# Minibinder design against a helix-turn-helix domain-containing protein

This site on a helix-turn-helix domain-containing protein poses a mixed chemical problem. Tryptophan, tyrosine and leucine side chains lie among arginines, a lysine and a glutamate, so a binder has to cover nonpolar surface while accommodating the charges beside it.

Target sequence: MSTPRYGWWAYAKWMIRSYKGGGLMTKAERAAVADAIAETEQLVDGAERLRLIDLVLWKRTHTLQGAAMAVYVSERTAQEWHRQFIRLVGQKRGLL

Starting design, a 70-residue minibinder: MSEAEIDAGLQEFFVFYNDLKEQGLVDRLELLEVLSEVDKNGDGDVNPEELIKLMKARLEAKARKAAAAQ

Predicted complex (target, then binder):
């Protein structure tokens, strides 16, 4: 099932990965990820969403399917949460 | 390419971009144009060597245009 993506997808993913991975980020790039985390934390499912991102993009110890199992959601939900977070970072960086 | 090689290449590209931006040689619109050209379907699966090559080509073209305008 195809979902819309953007030409800047690789940039948003790189910003996310670099936030905890020690990559050289500008202040604006770091703020975009921090703002996305803060907004996600306010959602009802915020902790589970951020744990999914942690397993897949920060720690990178799980496939998306494996992370879905770890946070007790369907693979479809995990795909949606993953995409939504990447898009949110792009939005905070002003790419939308 | 391995996941680690792609990560290292993307790091190199975005550090390169941010250095150019700080020098006033590129802006965010140009970054978006370069990314969109290389990642046409928007899935984030890009060859970082192509990103670097395309950005360099755009800088060379700009330098040539600027020289012609003088």
């Amino acid at each position: 099932m195809s979902t819309p993506r953007y030409g800047w997808w690789a940039y948003a993913k790189w910003m996310i990965r670099s936030y905890k991975g020690g990559g050289l980020m500008t202040k604006a790039e770091r703020a975009a990820v921090a703002d996305a985390i803060a907004e996600t934390e306010q959602l009802v499912d915020g902790a589970e969403r951020l744990r999914l991102i942690d397993l897949v993009l920060w720690k990178r110890t799980h496939t998306l399917q494996g992370a879905a199992m770890a946070v007790y959601v369907s693979e479809r939900t995990a795909q949606e949460w993953h995409r939504q977070f990447i898009r949110l970072v792009g939005q905070k960086r002003g790419l939308l | 390419m391995s996941e680690a090689e792609i990560d290292a290449g993307l790091q190199e590209f975005f550090v390169f971009y941010n250095d150019l931006k700080e020098q006033g040689l590129v802006d965010r619109l140009e970054l978006l144009e370069v990314l969109s050209e290389v990642d046409k379907n928007g899935d984030g699966d890009v060859n970082p060597e192509e990103l670097i090559k395309l950005m360099k080509a755009r800088l060379e073209a700009k330098a040539r245009k600027a020289a012609a305008a003088q």

All structures and binding effects here are model predictions, and experiments might disagree. Each mutant is built on the current lead, the best design so far, and compared with it.

## Helix 2 and the acidic start of helix 1

The first mutant is Arg28Trp. In helix 2 of the binder, Arg28 lies against target Leu95, with its positive charge close to target Arg93. Once this mutation is made, the predicted interaction with the target is strengthened, and the mutant becomes the current lead. Trp28 keeps the Leu95 contact and also reaches target Trp8 and Tyr11, while binder Gln11 and Leu32 pick up target Gly23 and Gly7, respectively. The indole ring probably helps both by covering aromatic surface and by removing a repulsive charge.

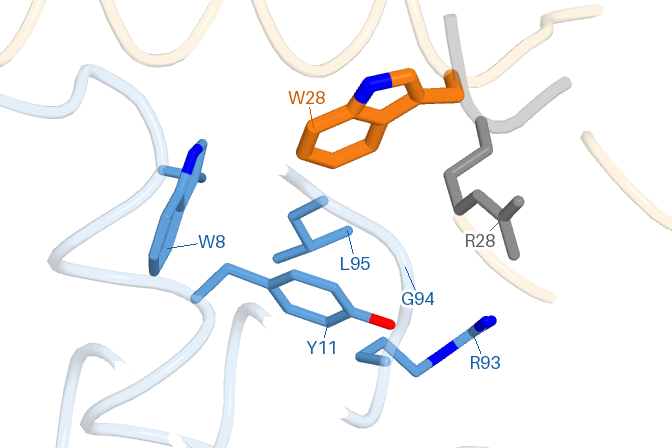
Arg28Trp near target Trp8, Tyr11, Arg93 and Leu95, with the old side chain in gray, the new one in orange and target residues in blue. Each close-up shows one of several predicted models, with close polar atoms joined by dashes; the text counts only contacts that most of the models share.

Glu3Arg + Asp7Glu changes two helix 1 residues that both form salt bridges with target Arg60. Assuming the binder acquires this pair, the complex is expected to be far less stable. The model finds no reliable placement for the mutant. An arginine facing Arg60 would turn attraction into repulsion, but the longer acid at position 7 may also contribute.

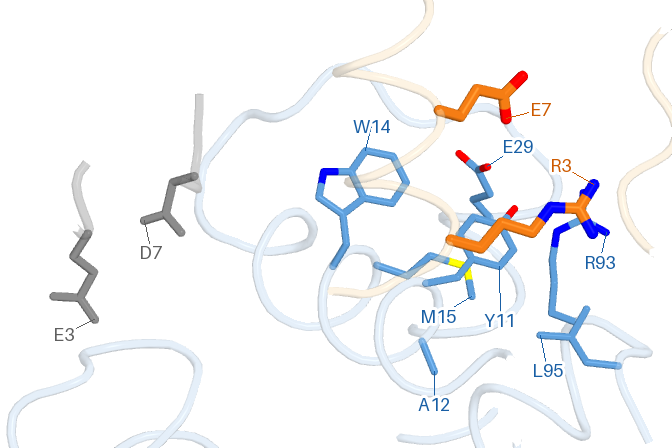
Glu3Arg + Asp7Glu laid onto the earlier design's pose, with target residues including Tyr11, Trp14, Glu29 and Arg93.

Glu30Asp shortens a helix 2 side chain that has no lasting contact with the target. Against the current lead, it likely wins on predicted binding, and it is carried forward with Trp28. Asp30 makes no steady contact either, so the contacts leave the gain unexplained.

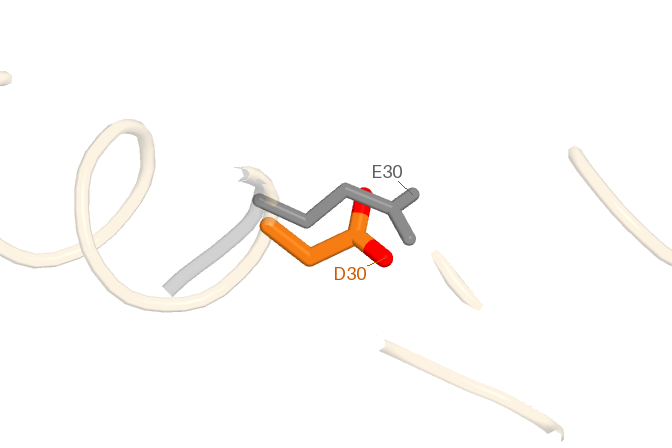
Glu30Asp, with no target residue near enough to be drawn.

## The middle of helix 1 and the binder loop

Leu10Phe enlarges a helix 1 residue that only grazes target Trp14 and Arg17. Once it is made, the modelled interaction is severely undermined. Phe10 and binder Phe14 now both meet target Ala10, while binder Val46 loses its contact there, and binder Asp7 gains a salt bridge to target Arg17. The new ring may be crowding a spot that the loop already covers.

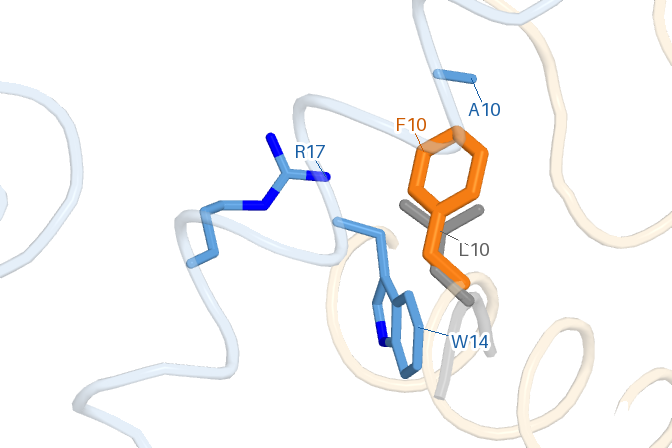
Leu10Phe beside target Ala10, Trp14 and Arg17.

Asn41Lys adds a positive charge in the binder's loop, where Asn41 has no steady target contact. With this mutation, the complex is predicted to be less stable. Lys41 finds no regular partner. Target Arg5 is in the vicinity, but the contacts do not establish a cause.

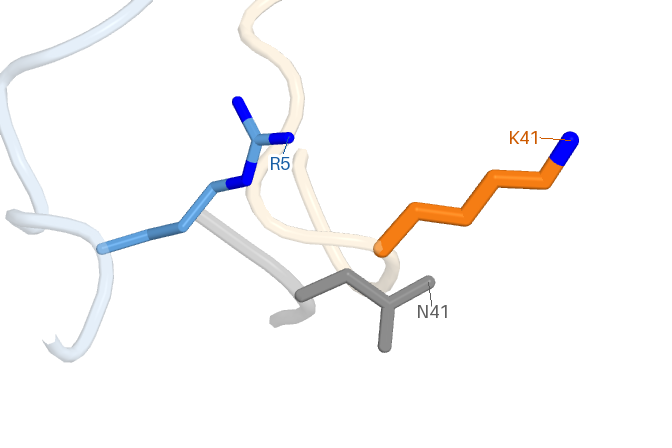
Asn41Lys with target Arg5.

Asn41Trp puts a large aromatic group in place of the same unengaged asparagine. Against the current lead, it likely loses on binding by a wide predicted margin. Trp41 also stays off the target. Since a charged and an uncharged replacement both do poorly, the cost may lie in the loop's shape, as asparagine suits turns that many residues adopt less readily.

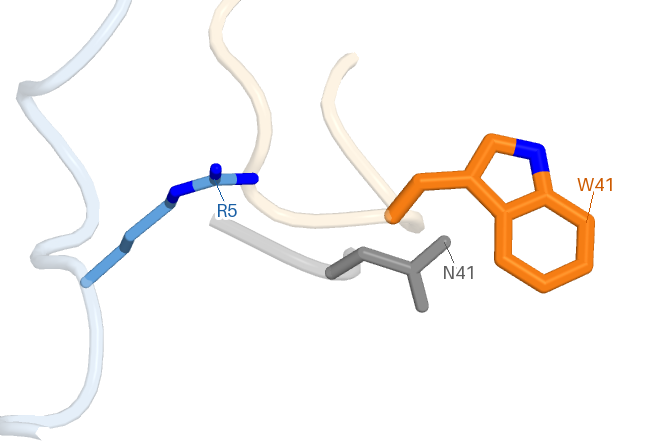
Asn41Trp with target Arg5.

## The target's aromatic face

Trp28Arg restores the original residue where the binder's indole meets target Trp8, Tyr11 and Leu95. Once the arginine is back, the computed interaction is greatly weakened. Arg28 retains Leu95 and hydrogen-bonds to the backbone of target Gly94, but has no hold on the aromatic pair, and binder Leu32 leaves target Gly7. Binder Asp7 gains target Arg17 and binder Leu35 gains target Trp8, yet these additions apparently cannot replace the ring's coverage.

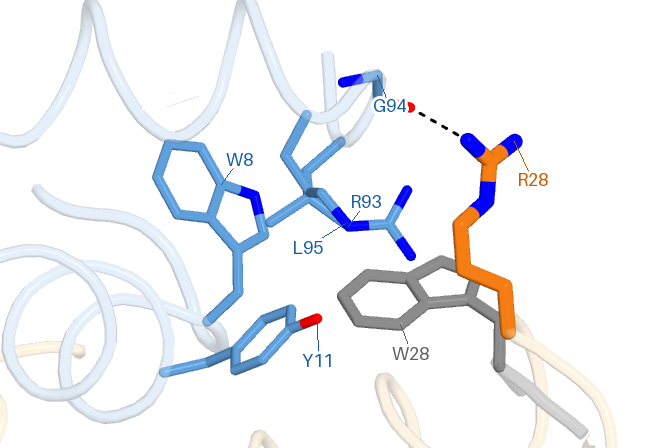
Trp28Arg among target Trp8, Tyr11, Arg93, Gly94 and Leu95.

Trp28Arg + Glu49Ala removes the same indole from the target's aromatic face, along with a helix 3 acid that has no steady target contact. Assuming the binder takes on both, the modelled complex is less stable. Arg28 touches target Leu95 and sits near the like charge of target Arg93, and the shifts at binder Asp7, Leu32 and Leu35 recur. The loss is smaller than with Trp28Arg alone, so Ala49 may offset part of it, though it has no contact that would explain how.

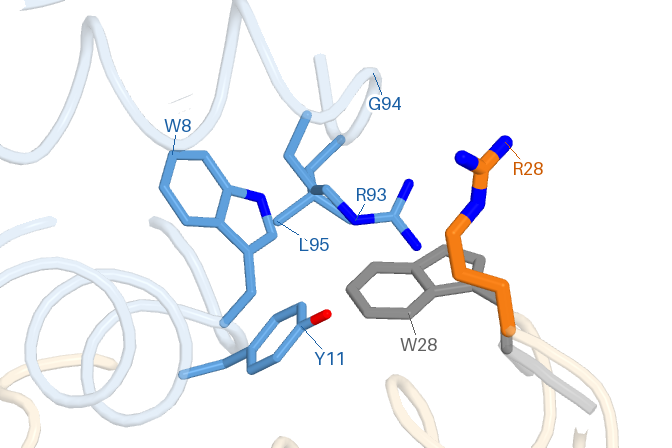
Trp28Arg in the double mutant, with target Trp8, Tyr11, Arg93 and Leu95.

Phe14Ile replaces the helix 1 ring that rests against target Tyr11 and Trp14. Compared with the current lead, it is predicted to lose heavily on binding. No dependable pose emerges. Isoleucine is hydrophobic, but it is shorter and branches near the backbone, so it probably cannot reproduce a flat ring's fit against aromatic neighbors.

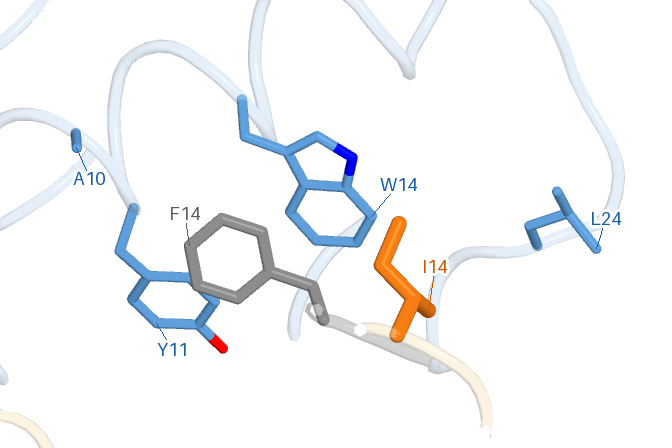
Phe14Ile laid onto the earlier design's pose, with target Ala10, Tyr11, Trp14 and Leu24.

Phe14Arg + Ser36Glu puts a charge at that same position facing target Tyr11 and Trp14, and another in helix 2, where Ser36 brushes target Gly7. Once both are made, the predicted interaction is badly undermined, and the model again cannot place the binder with confidence. Losing the ring is a plausible cause given Phe14Ile, although the share of Glu36 is unknown.

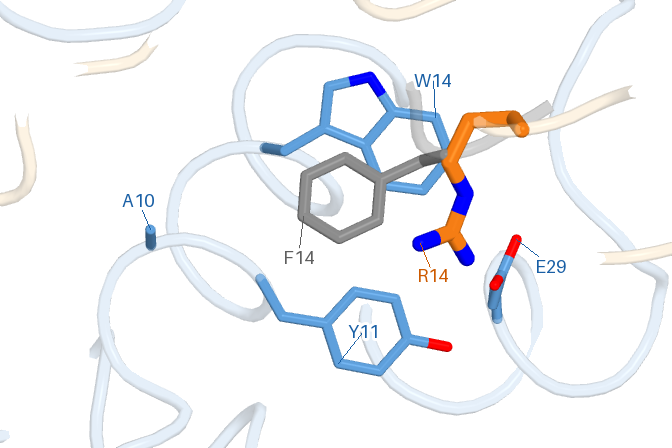
Phe14Arg in the double mutant, laid onto the earlier design's pose, with target Ala10, Tyr11, Trp14 and Glu29.

## Helix 1 beside target Trp14 and Glu29

Asn18His + Asn41Lys pairs the loop mutation seen earlier with a change in helix 1, where Asn18 touches target Thr26 and hydrogen-bonds to target Glu29. Assuming the binder acquires both, the complex is expected to be more stable, and this mutant becomes the current lead. His18 preserves those interactions and also lays its ring against target Trp14 and Glu29. Lys41 still makes no steady contact and was unfavorable alone, so the gain probably comes from histidine, which offers a hydrogen bond and a flat surface together. Both mutations are carried forward.

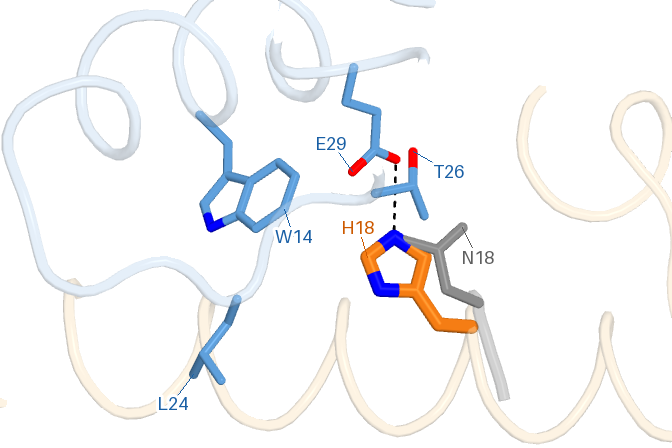
Asn18His beside target Trp14, Leu24, Thr26 and Glu29.

Phe14Met offers a flexible nonpolar chain in place of the ring against target Tyr11 and Trp14. Against the current lead, it likely loses on binding, and the computed gap is large. Met14 reaches the same partners, but binder Trp28 trades target Trp8 for Arg93, and binder Leu32 loses target Gly7 and Trp8. New polar links, from binder Gln11 to target Trp14 and binder Asp7 to target Arg17, do not compensate. The rigid phenyl ring may help seat helix 2 as well as filling its own site.

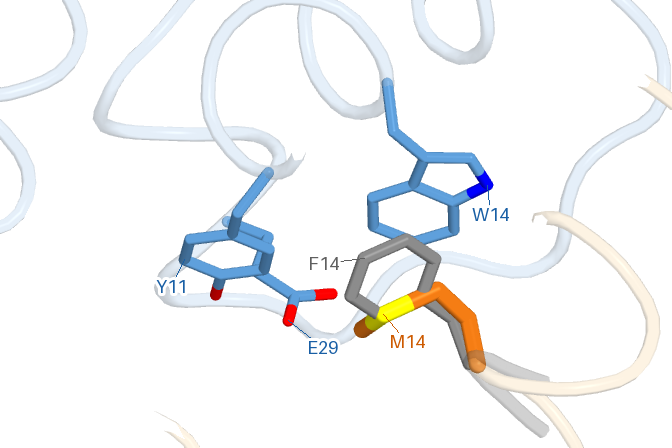
Phe14Met with target Tyr11, Trp14 and Glu29.

## Charged positions and the loop near target Lys13

Glu3Ala + Lys21Ala removes two charges from helix 1. Glu3 lies against target Arg60 in a salt bridge, while Lys21 is near the like charge of target Arg93. Once both are made, the modelled interaction is strongly undermined. Neither alanine engages the target. Binder Leu35 gains target Tyr11, but binder Trp28, Leu32 and Asp43 lose target Trp8, Gly7 and Lys13, respectively. The missing salt bridge is a reasonable suspect, but the two mutations cannot be separated here.

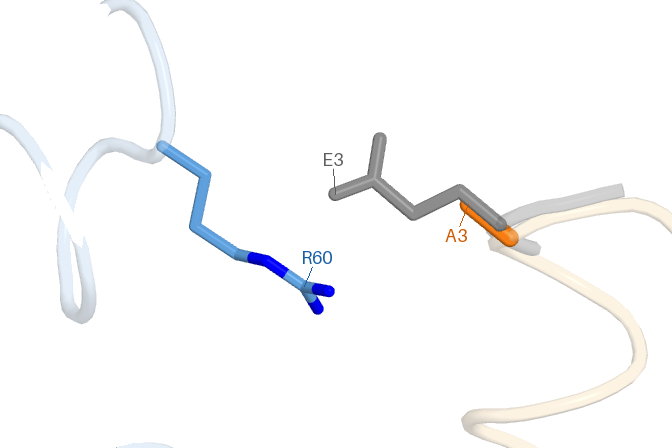
Glu3Ala in the double mutant, with target Arg60.

Asp43Glu + Val46Ser alters the binder's loop, where Asp43 has a backbone hydrogen bond with target Lys13 and Val46 covers target Ala10. With this pair, the predicted complex is much less stable. Both contacts vanish and the binder shifts. Its Glu3 leaves target Arg60 and its His18 leaves target Thr26, while its Asp7 and Trp28 pick up target Arg17 and Arg93. The loop seems to help orient the whole binder, and either the longer acid or the loss of valine's nonpolar surface could disturb it.

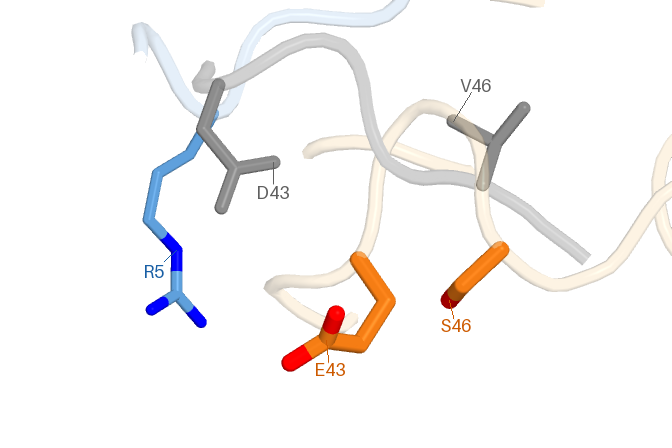
Asp43Glu + Val46Ser, with the old binder laid onto the new pose and target Arg5 drawn.

Lys21Glu reverses the binder charge that sits near target Arg93. Against the current lead, it is a likely loser on binding, with a large predicted deficit. Glu21 forms no salt bridge or other steady target contact. Simple charge pairing would suggest a gain, and the contacts do not explain the loss. Lys21 may have a role within the binder, which would also fit the double alanine mutant.

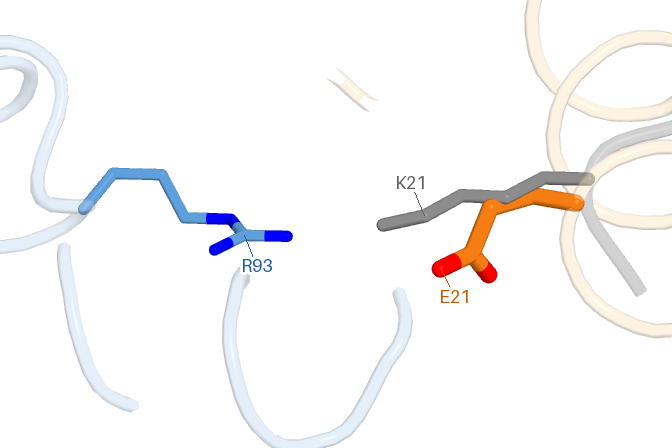
Lys21Glu with target Arg93.

Gly42Met adds a side chain where the binder's loop skims target Trp9. Once it is made, the computed interaction is sharply weakened. Met42 has no steady contact, and the pose moves. Binder Glu3 loses target Arg60 and binder His18 loses target Thr26, while binder Leu10 and Phe14 settle on target Ala10 and binder Asp7 pairs with target Arg17. Glycine probably permits a backbone turn that methionine resists.

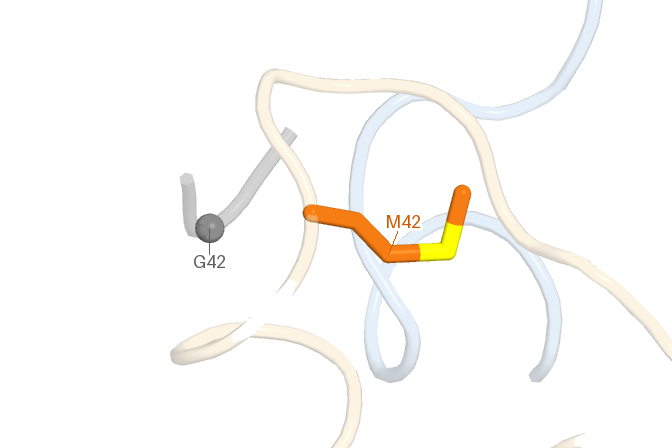
Gly42Met, with the old binder laid onto the new pose and no target residue close enough to show.

## Helix contacts near target Gly7 and Leu24

Ser36His enlarges the helix 2 residue that brushes target Gly7. Assuming the binder acquires it, the complex is expected to be far less stable. His36 touches Gly7 just as lightly, so the contacts give no clear reason. Room may be limited here, which would also be consistent with the earlier mutant carrying Glu36.

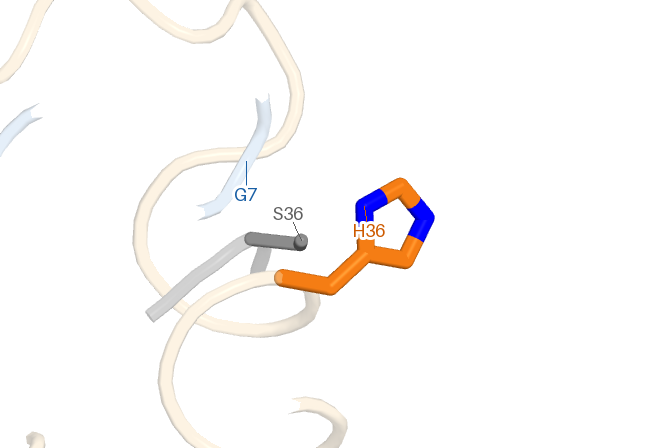
Ser36His beside target Gly7.

His18Tyr + Leu35Ile changes both contacting helices. His18 meets target Trp14, Thr26 and Glu29, hydrogen-bonding to the last, while Leu35 lightly touches target Gly7, Trp8, Ala10 and Tyr11. Against the current lead, the pair is predicted to lose badly on binding. The model yields no trustworthy pose. Tyrosine may be too long to keep histidine's hydrogen bond, or isoleucine's branching may disturb helix 2, and neither is tested alone.

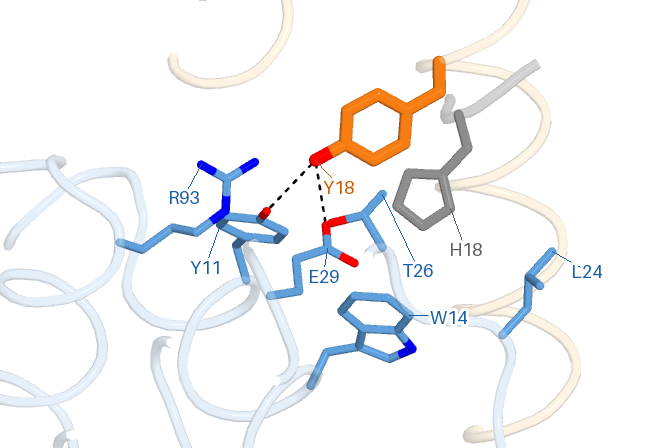
His18Tyr in the double mutant, with target residues including Trp14, Thr26 and Glu29.

Val15Ala + Arg58Met trims a helix 1 residue that grazes target Leu24 and replaces a helix 3 arginine with no steady target contact. Once both are made, the predicted interaction is roughly preserved, and the current lead stays in place. Neither new residue engages the target. Both positions appear peripheral, unless opposing effects cancel.

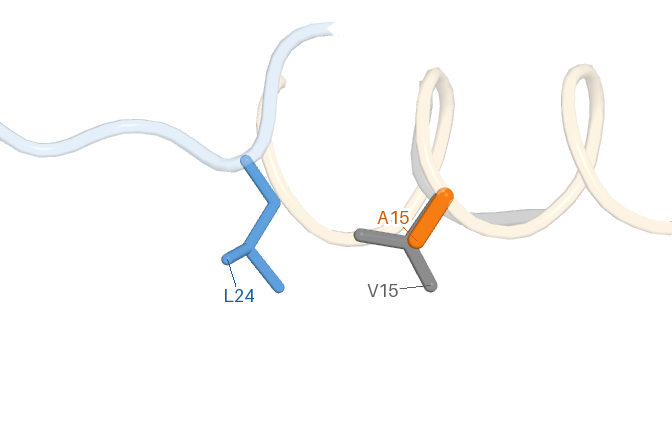
Val15Ala in the double mutant, with target Leu24.

## The complete interface

The best design overall carries Asn18His + Arg28Trp + Glu30Asp + Asn41Lys. It is predicted to bind far better than the starting design, and its interface is modelled with confidence.

Final sequence: MSEAEIDAGLQEFFVFYHDLKEQGLVDWLDLLEVLSEVDKKGDGDVNPEELIKLMKARLEAKARKAAAAQ

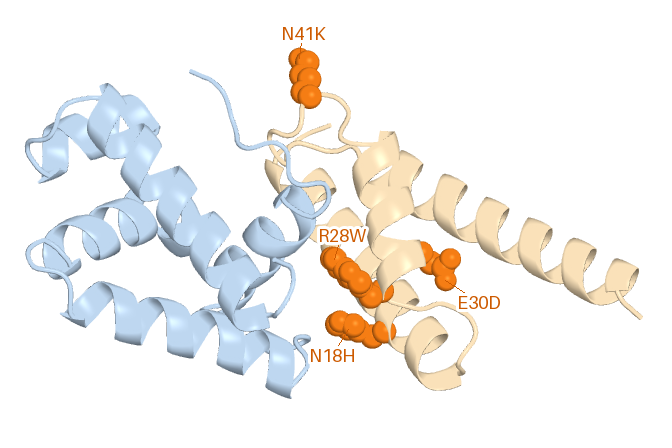
The final complex, with the target in pale blue, the binder in pale orange and side chains that differ from the start as orange spheres.

## What the target wants from a binder

The predictions favor rings against the target's aromatic face. Binder position 28 prefers tryptophan over arginine for covering target Trp8, Tyr11 and Leu95. Position 14 prefers phenylalanine against target Tyr11 and Trp14, with neither isoleucine nor methionine an adequate substitute. Position 18 appears to suit histidine, a compact ring that touches target Trp14 and hydrogen-bonds to target Glu29. Binder Leu31 and Leu32 extend the nonpolar cover over target Tyr11, Trp8 and Gly7.

Around this core, the favored design has acids opposite basic target residues: binder Glu3 and Asp7 at Arg60, and binder Asp45 at Lys13. Its loop keeps a flexible Gly42, the Asp43 backbone hydrogen bond to target Lys13, and a nonpolar Val46 on target Ala10. Much of the evidence for these acids and loop contacts comes from paired mutations, and Asp45 is never varied. Binder Asp30 and Lys21 are also favored, for reasons the contacts do not reveal.

The predictions argue against extra bulk at binder positions 10, 36, 41 and 42, and against reversing a charge merely because a like charge is nearby. A new salt bridge is likewise a poor guide by itself, since the one between binder Asp7 and target Arg17 recurs in mutants with weaker predicted binding.